# Nanobody mutations against an integron gene cassette protein

The target is an integron gene cassette protein from uncultured Stenotrophomonas sp.: MELTTEQLQTLRHMLGIDKPDERAPEPYRDHYCASRGDADLDELARIGAVRLYRQCEHYDWYCTTEAGRAAAIASHRKIRLPKPKRIYSMYLHIADVHCGLTFREFLTSPDYADARSAA

Starting nanobody, numbered sequentially along the chain: QVQLQESGGGLVQAGGSLRLSCAASGSISDDYIMGWYRQAPGKEREFVAAINSGGRTKYADSVKGRFTISRDNAKNTVYLQMNSLKPEDTAVYYCAVIDRFDPDAEYWGQGTQVTVSS

Here is the predicted structure of the unmutated complex.
Amino acid sequence: MELTTEQLQTLRHMLGIDKPDERAPEPYRDHYCASRGDADLDELARIGAVRLYRQCEHYDWYCTTEAGRAAAIASHRKIRLPKPKRIYSMYLHIADVHCGLTFREFLTSPDYADARSAA
Amino acid sequence: QVQLQESGGGLVQAGGSLRLSCAASGSISDDYIMGWYRQAPGKEREFVAAINSGGRTKYADSVKGRFTISRDNAKNTVYLQMNSLKPEDTAVYYCAVIDRFDPDAEYWGQGTQVTVSS
Repeated sequence: MELTTEQLQTLRHMLGIDKPDERAPEPYRDHYCASRGDADLDELARIGAVRLYRQCEHYDWYCTTEAGRAAAIASHRKIRLPKPKRIYSMYLHIADVHCGLTFREFLTSPDYADARSAA
Repeated sequence: QVQLQESGGGLVQAGGSLRLSCAASGSISDDYIMGWYRQAPGKEREFVAAINSGGRTKYADSVKGRFTISRDNAKNTVYLQMNSLKPEDTAVYYCAVIDRFDPDAEYWGQGTQVTVSS
């Protein structure tokens, strides 16, 4: 299926993964209400990205299909941690196997310059 | 939890106008539908008008051209301007808000009486 940038944004919004996150995306919701005859949701249903699963008197409820959910997850953007946290995390990994390595030594020694840059 | 408070109902002659207000308090998601419903004695509740968080509106055919729904985002308040009122508009008018992500999160006000005399 081909989805526009706007359609992918709608699917991410439905799943609760619409904002960048440092972690892998984890959908935590999959319900979305629209007034009867919503053109955007009708089109998403026509192309197989969402499924109409409940009709109320004047509202329709949708959930994503497996294909729509997978496309939304694949379109999610990750963010990086701030650099100080990345550097400290690298130190902790190295110190785990280098007994006695202090954070000061890690920050200042040329032996760890590549590790600091790779963080 | 959302609490809704309707106001603006009353007695009016046919052809007259009223403006209903619905103030929402508590935590509302950033993606919602707010609407007005009405119930006359002995009848089922019926849809009147709705507006979503993006400003898109929808009206029942029986009120199109006479009623206008609008909102004030700064106050979490929705209005129903009712013009050219008819006796068949007599009912208790309820405000509702629906969280678009949660089919169990539907909130209703206590209702406000509108009576249109001939």

Nothing here is measured in a lab, so both the structures and the verdicts are computed predictions.

## Round 1: D31G and I98R

D31G with I98R is predicted to be highly deleterious, and the starting design remains the baseline. In that design, CDR1's Asp31 hydrogen-bonds to target His13 and Tyr32, while CDR3's Ile98 rests against target Tyr59 and Trp61. The variant cannot be placed reliably. Glycine removes the hydrogen-bonding side chain and arginine brings charge to an aromatic patch, so either could be responsible.

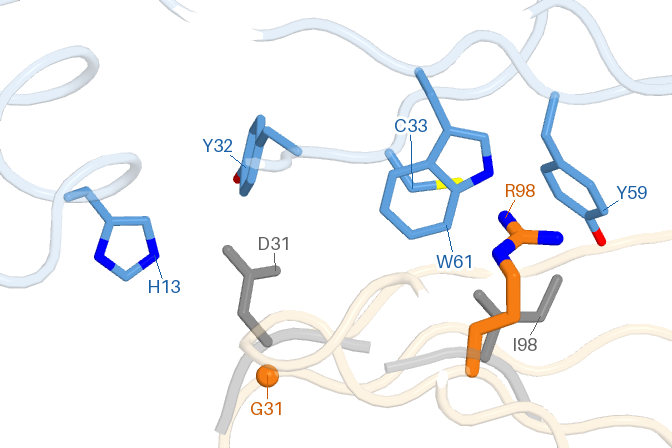
D31G and I98R laid onto the baseline pose, with old side chains gray, new ones orange, and target residues including His13, Tyr32, Tyr59 and Trp61 blue. Here and below, any dashes link polar atoms that lie close in one sampled model; the text follows the consensus of the predictions, so the two can differ.

## Round 2: D31N and P103E

This pair makes a far poorer predicted binder and is dropped. Asparagine keeps Asp31's shape but loses its charge. CDR3's Pro103 lies against target His31 and Trp61, where a flexible, charged glutamate may be a poor substitute for a compact ring. The new contacts are too uncertain to interpret.

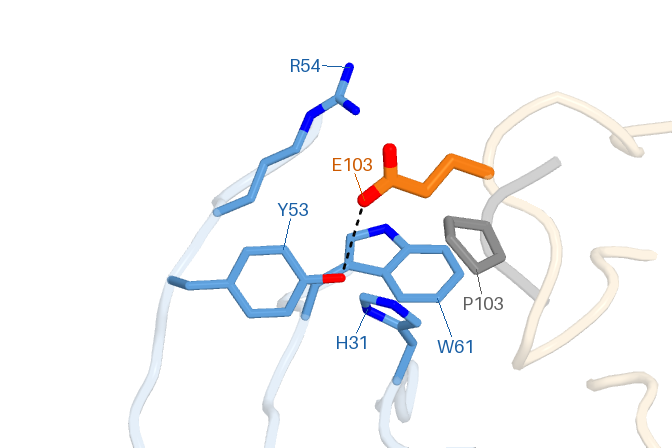
P103E near target His31, Tyr53, Arg54 and Trp61.

## Round 3: I98L and F101S

Predicted binding is sharply reduced, so neither mutation is kept. CDR3's Phe101 nestles against target His13, Arg29 and Tyr32, and serine is probably too small and polar to cover that surface. Leucine also changes the branching of Ile98 beside target Tyr59 and Trp61. No dependable binding mode emerges to separate the effects.

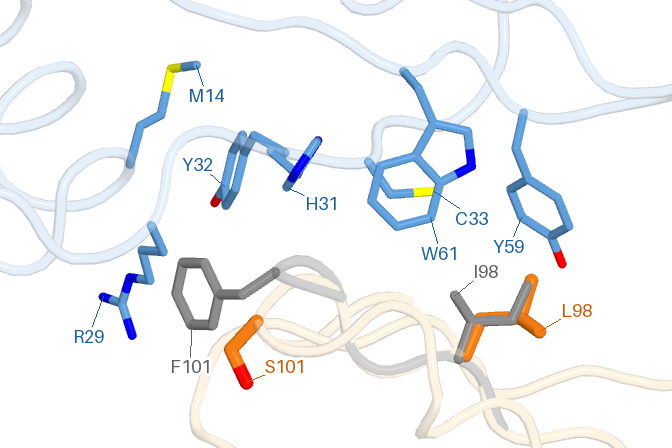
I98L and F101S overlaid on the baseline pose, with target Arg29, Tyr32, Tyr59 and Trp61.

## Round 4: R100P and F101Y

These mutations are predicted to be severely damaging and are discarded. CDR3's Arg100 lies along target Tyr32 and Cys33 and hydrogen-bonds to the Cys33 backbone, including a main-chain-to-main-chain bond. Proline lacks a backbone NH and could disrupt this pairing, while tyrosine adds a hydroxyl to the Phe101 contact. Both explanations are inferences, since the variant's placement is uncertain.

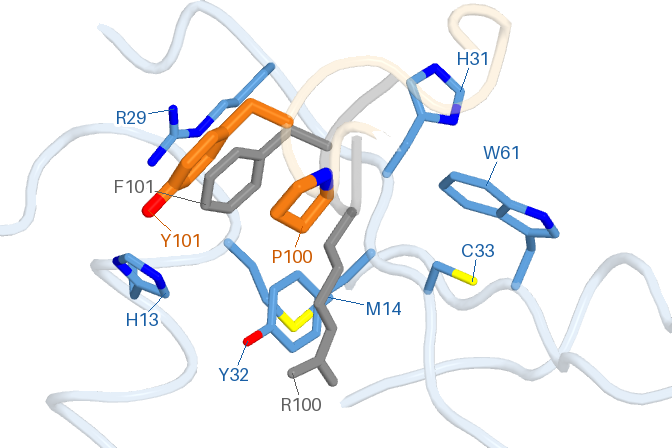
R100P and F101Y superimposed on the baseline pose, beside target His13, Arg29, Tyr32 and Cys33.

## Round 5: F101W and D102W

The double tryptophan is far inferior by the score, and the baseline stands. The binder's Asp102 only grazes target Trp61, whereas Phe101 is already in close contact with the target. Two bulky indoles may crowd the site or reshape CDR3, though there is no trustworthy pose to check.

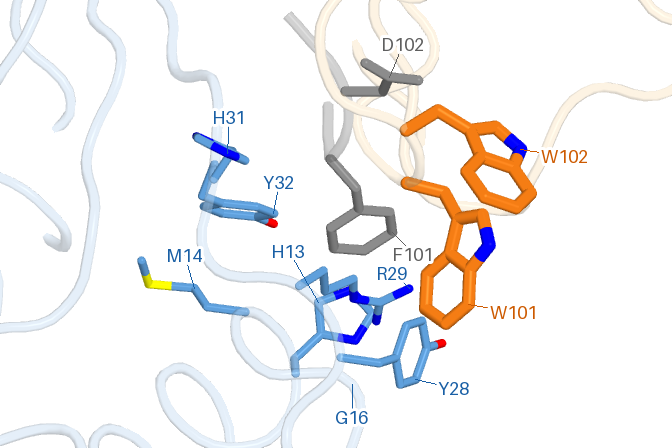
F101W and D102W laid onto the baseline pose, near target His13, Tyr28, Arg29 and Tyr32.

## Round 6: I33L and R100K

Although conservative, this pair is predicted to be strongly deleterious and is rejected. CDR1's Ile33 sits against target Tyr59, but leucine only brushes that ring and target Cys33 and Ser35. Lys100 preserves the packing and main-chain pairing and adds a hydrogen bond to target Tyr32, yet loses arginine's other bond to the Cys33 backbone. Looser packing, the missing bond or both may explain the drop.

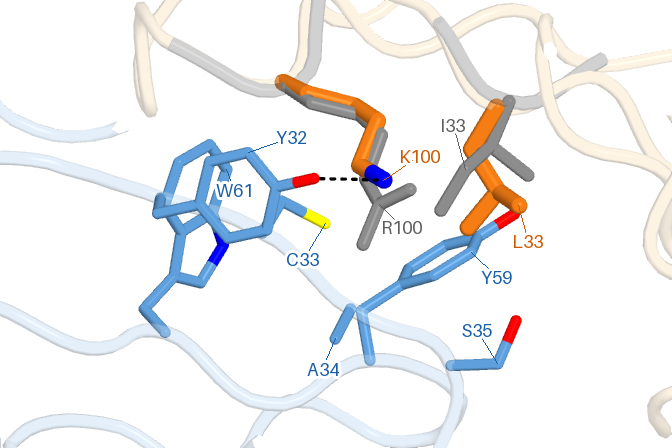
I33L and R100K with target Tyr32, Cys33, Ser35 and Tyr59.

## Round 7: F101L and A105G

F101L with A105G is predicted to be beneficial and becomes the baseline. Leu101 meets the same target residues as phenylalanine, His13, Arg29 and Tyr32, so an aromatic ring appears unnecessary. Neither alanine nor glycine at CDR3 position 105 makes a lasting contact.

Elsewhere, the binder's Ile33 gains packing against target Ala34, while Ile98 loses it against target Trp61. The loop may settle differently, but neither mutation can be credited alone.

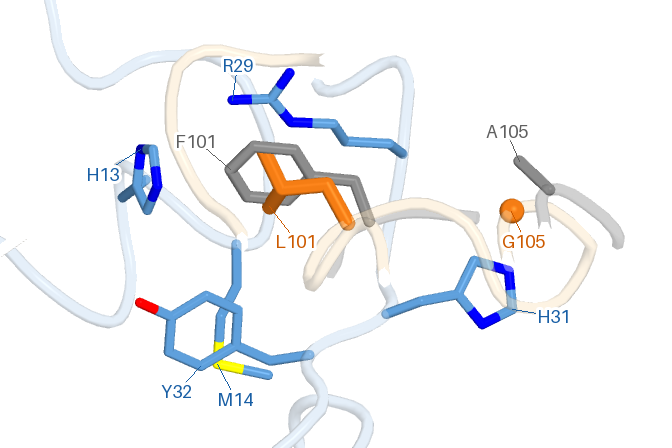
F101L and A105G, with target His13, Arg29, His31 and Tyr32.

## Round 8: S29H and K58D

Predicted binding is improved, and both mutations join the baseline. CDR1's Ser29 has no persistent contact, while histidine just reaches target Arg29. In CDR2, Lys58's hydrogen bond to the target Arg36 backbone gives way to a light touch between Asp58 and target His58.

Other contacts disappear: binder Ile33 with target Ala34, binder Tyr37 with target His58, and a salt bridge from binder Arg56 to target Asp40. The contacts therefore do not explain the gain.

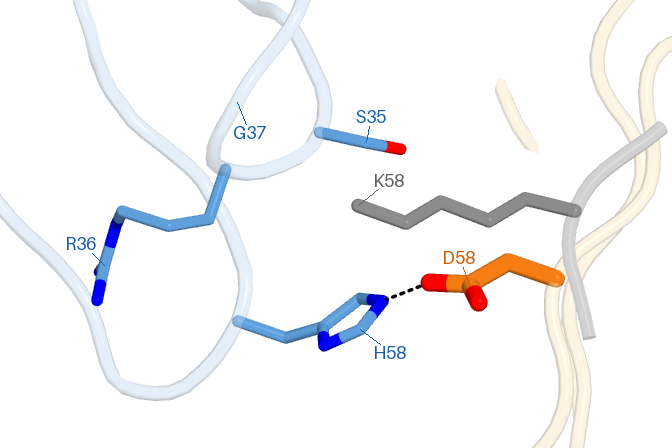
K58D beside target Ser35, Arg36, Gly37 and His58.

## Round 9: L101R and P103E

The result is a much poorer predicted binder, with no convincing pose, and it is set aside. Both mutations put charge where nonpolar side chains meet the target. Arginine in place of Leu101 could be repelled by target Arg29, and glutamate again removes the proline ring from target His31 and Trp61.

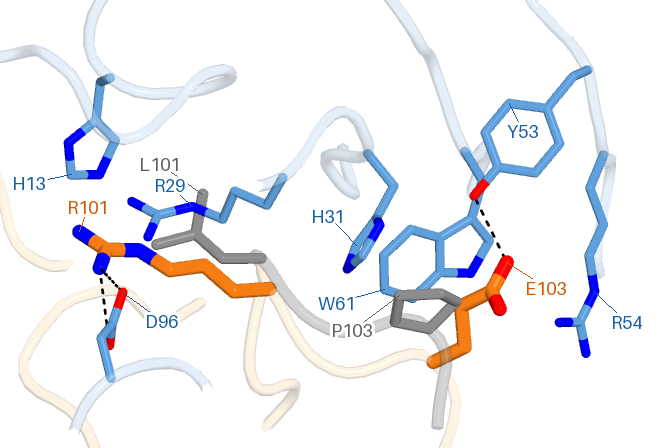
L101R and P103E among target His13, Arg29, His31 and Trp61.

## Round 10: I33P and R100H

This combination is predicted to be very damaging and goes no further. Proline may distort CDR1 where Ile33 meets target Tyr59. Histidine is shorter than Arg100 and may not reproduce its bonding to the target Cys33 backbone. The variant's position on the target is unresolved.

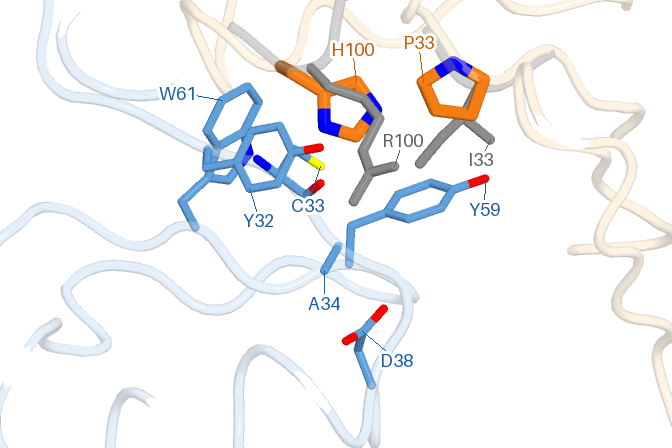
I33P and R100H overlaid on the baseline pose, near target Tyr32, Cys33 and Tyr59.

## Round 11: D31T and P103H

By the score, this variant is greatly inferior, so the baseline holds. The binder's Asp31 now both hydrogen-bonds to and packs against target His13 and Tyr32, and neutral, branched threonine may not match that arrangement. Histidine offers a ring at binder position 103, but a larger, polar one without proline's backbone constraint. No reliable complex is modelled.

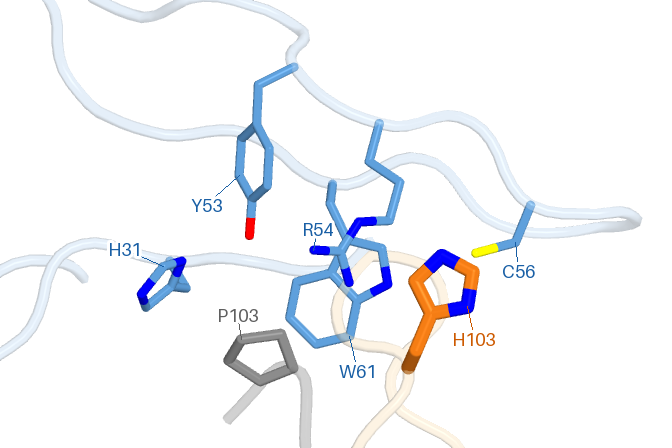
P103H superimposed on the baseline pose, with target His31, Tyr53, Arg54 and Trp61.

## Round 12: I98D and R100K

Predicted binding falls steeply, and the pair is not kept. Aspartate replaces Ile98's hydrophobic contact against target Tyr59 with a carboxylate that is probably costly to bury. Lysine again removes Arg100's guanidinium near target Cys33, this time leaving no credible pose.

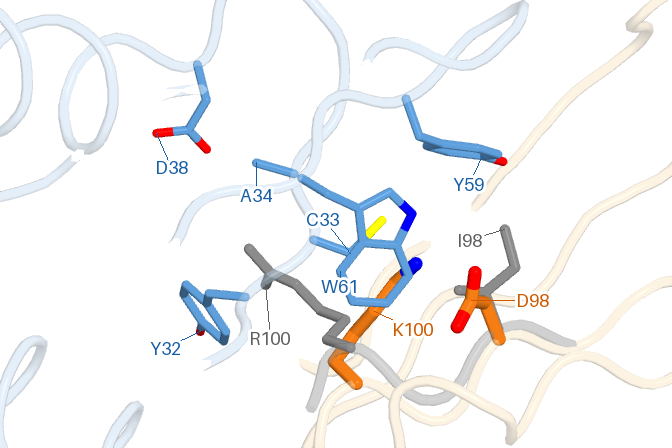
I98D and R100K laid onto the baseline pose, beside target Tyr32, Cys33, Tyr59 and Trp61.

## Round 13: I98D and D99T

These mutations are also predicted to be highly deleterious and are dropped. The binder's Asp99 has only a glancing contact with target Trp61, and the variant again cannot be positioned with confidence. I98D now appears in two large losses with different partners, which casts suspicion on it without isolating it.

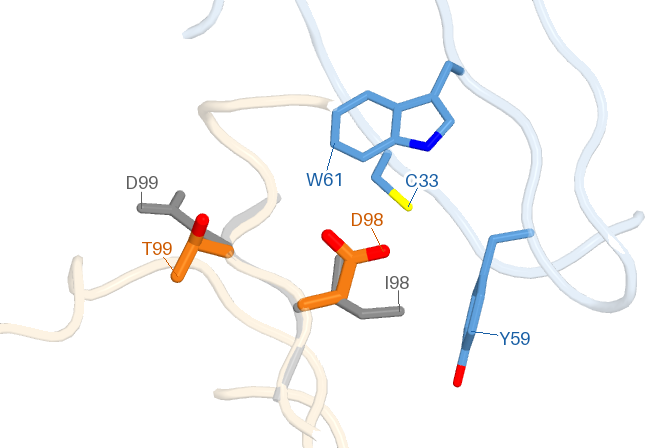
I98D and D99T overlaid on the baseline pose, with target Cys33, Tyr59 and Trp61.

## Round 14: D31E and P103H

This is a far poorer predicted binder, leaving the baseline in place. Glutamate keeps Asp31's charge, but its extra carbon may misalign the hydrogen bonds to target His13 and Tyr32. The proline against target His31 and Trp61 is replaced too, and the uncertain pose cannot show which matters more.

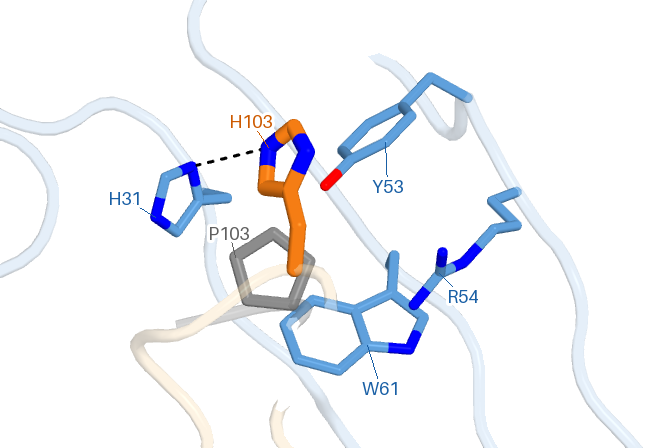
P103H next to target His31, Tyr53, Arg54 and Trp61.

## Round 15: D58N and I98L

Predicted binding is greatly reduced, and both mutations are discarded. Asn58 grazes target Ser35, where Asp58 grazed target His58. Leu98 keeps isoleucine's contact with target Tyr59 and adds target Cys33, but the binder's framework Phe47 loses its packing against target His58. A shifted fit is plausible, although these modest changes hardly account for so large a drop.

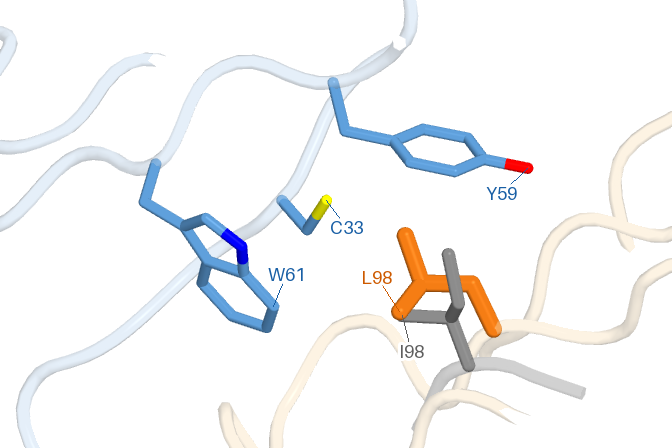
I98L with target Cys33, Tyr59 and Trp61.

## Round 16: H29F and R56K

H29F with R56K is predicted to be advantageous and is carried forward. The binder's Phe29 gives up histidine's faint contact with target Arg29, while CDR2's Lys56 preserves arginine's salt bridge to target Asp38. Binder Ile33 regains packing against target Ala34. Asp31 stops packing against target His13 but keeps its hydrogen bond. These small shifts offer no clear cause for the gain.

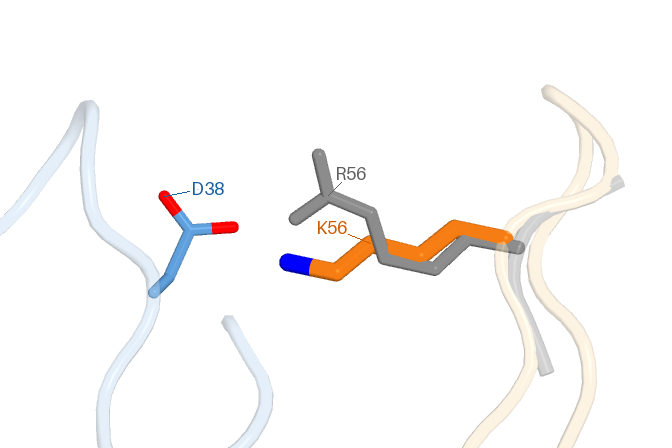
R56K beside target Asp38.

## The resulting design

The best design overall comes from round 16 and carries S29F, R56K, K58D, F101L and A105G. It is a far better predicted binder than the start, with a confidently modelled interface.

Final sequence: QVQLQESGGGLVQAGGSLRLSCAASGSIFDDYIMGWYRQAPGKEREFVAAINSGGKTDYADSVKGRFTISRDNAKNTVYLQMNSLKPEDTAVYYCAVIDRLDPDGEYWGQGTQVTVSS

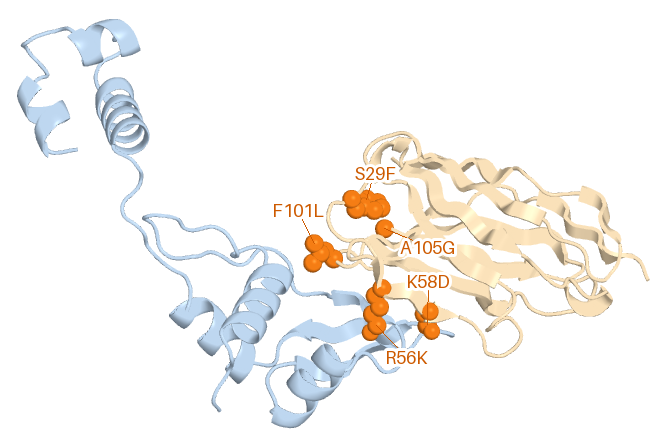
The whole final complex, with the target pale blue, the binder pale orange and side chains that differ from the start as orange spheres.

## What this target wants

The predictions favor compact, nonpolar side chains against the target's aromatic residues. In the final model, binder Ile33 covers target Cys33, Ala34 and Tyr59, and Ile98 meets target Tyr59 and Trp61. Binder Leu101 fits against target His13, Arg29 and Tyr32, Pro103 against target His31 and Trp61, and Phe47 against target His58.

The favored polar anchors are binder Asp31, hydrogen-bonded to target His13 and Tyr32, and Arg100, paired with the target Cys33 backbone. A positive side chain at binder position 56, arginine or lysine, suits target Asp38. Binder Asp58 ends up hydrogen-bonded to target His58.

The predictions argue against replacing binder Asp31, Ile33, Ile98, Arg100 or Pro103, even conservatively, and against tiny, polar, charged or oversized residues at 101. Because every mutation comes with a partner, these are patterns across pairs rather than established single-residue effects. All the predicted gains leave those five anchors intact, with position 101 hydrophobic and the other changes at peripheral positions.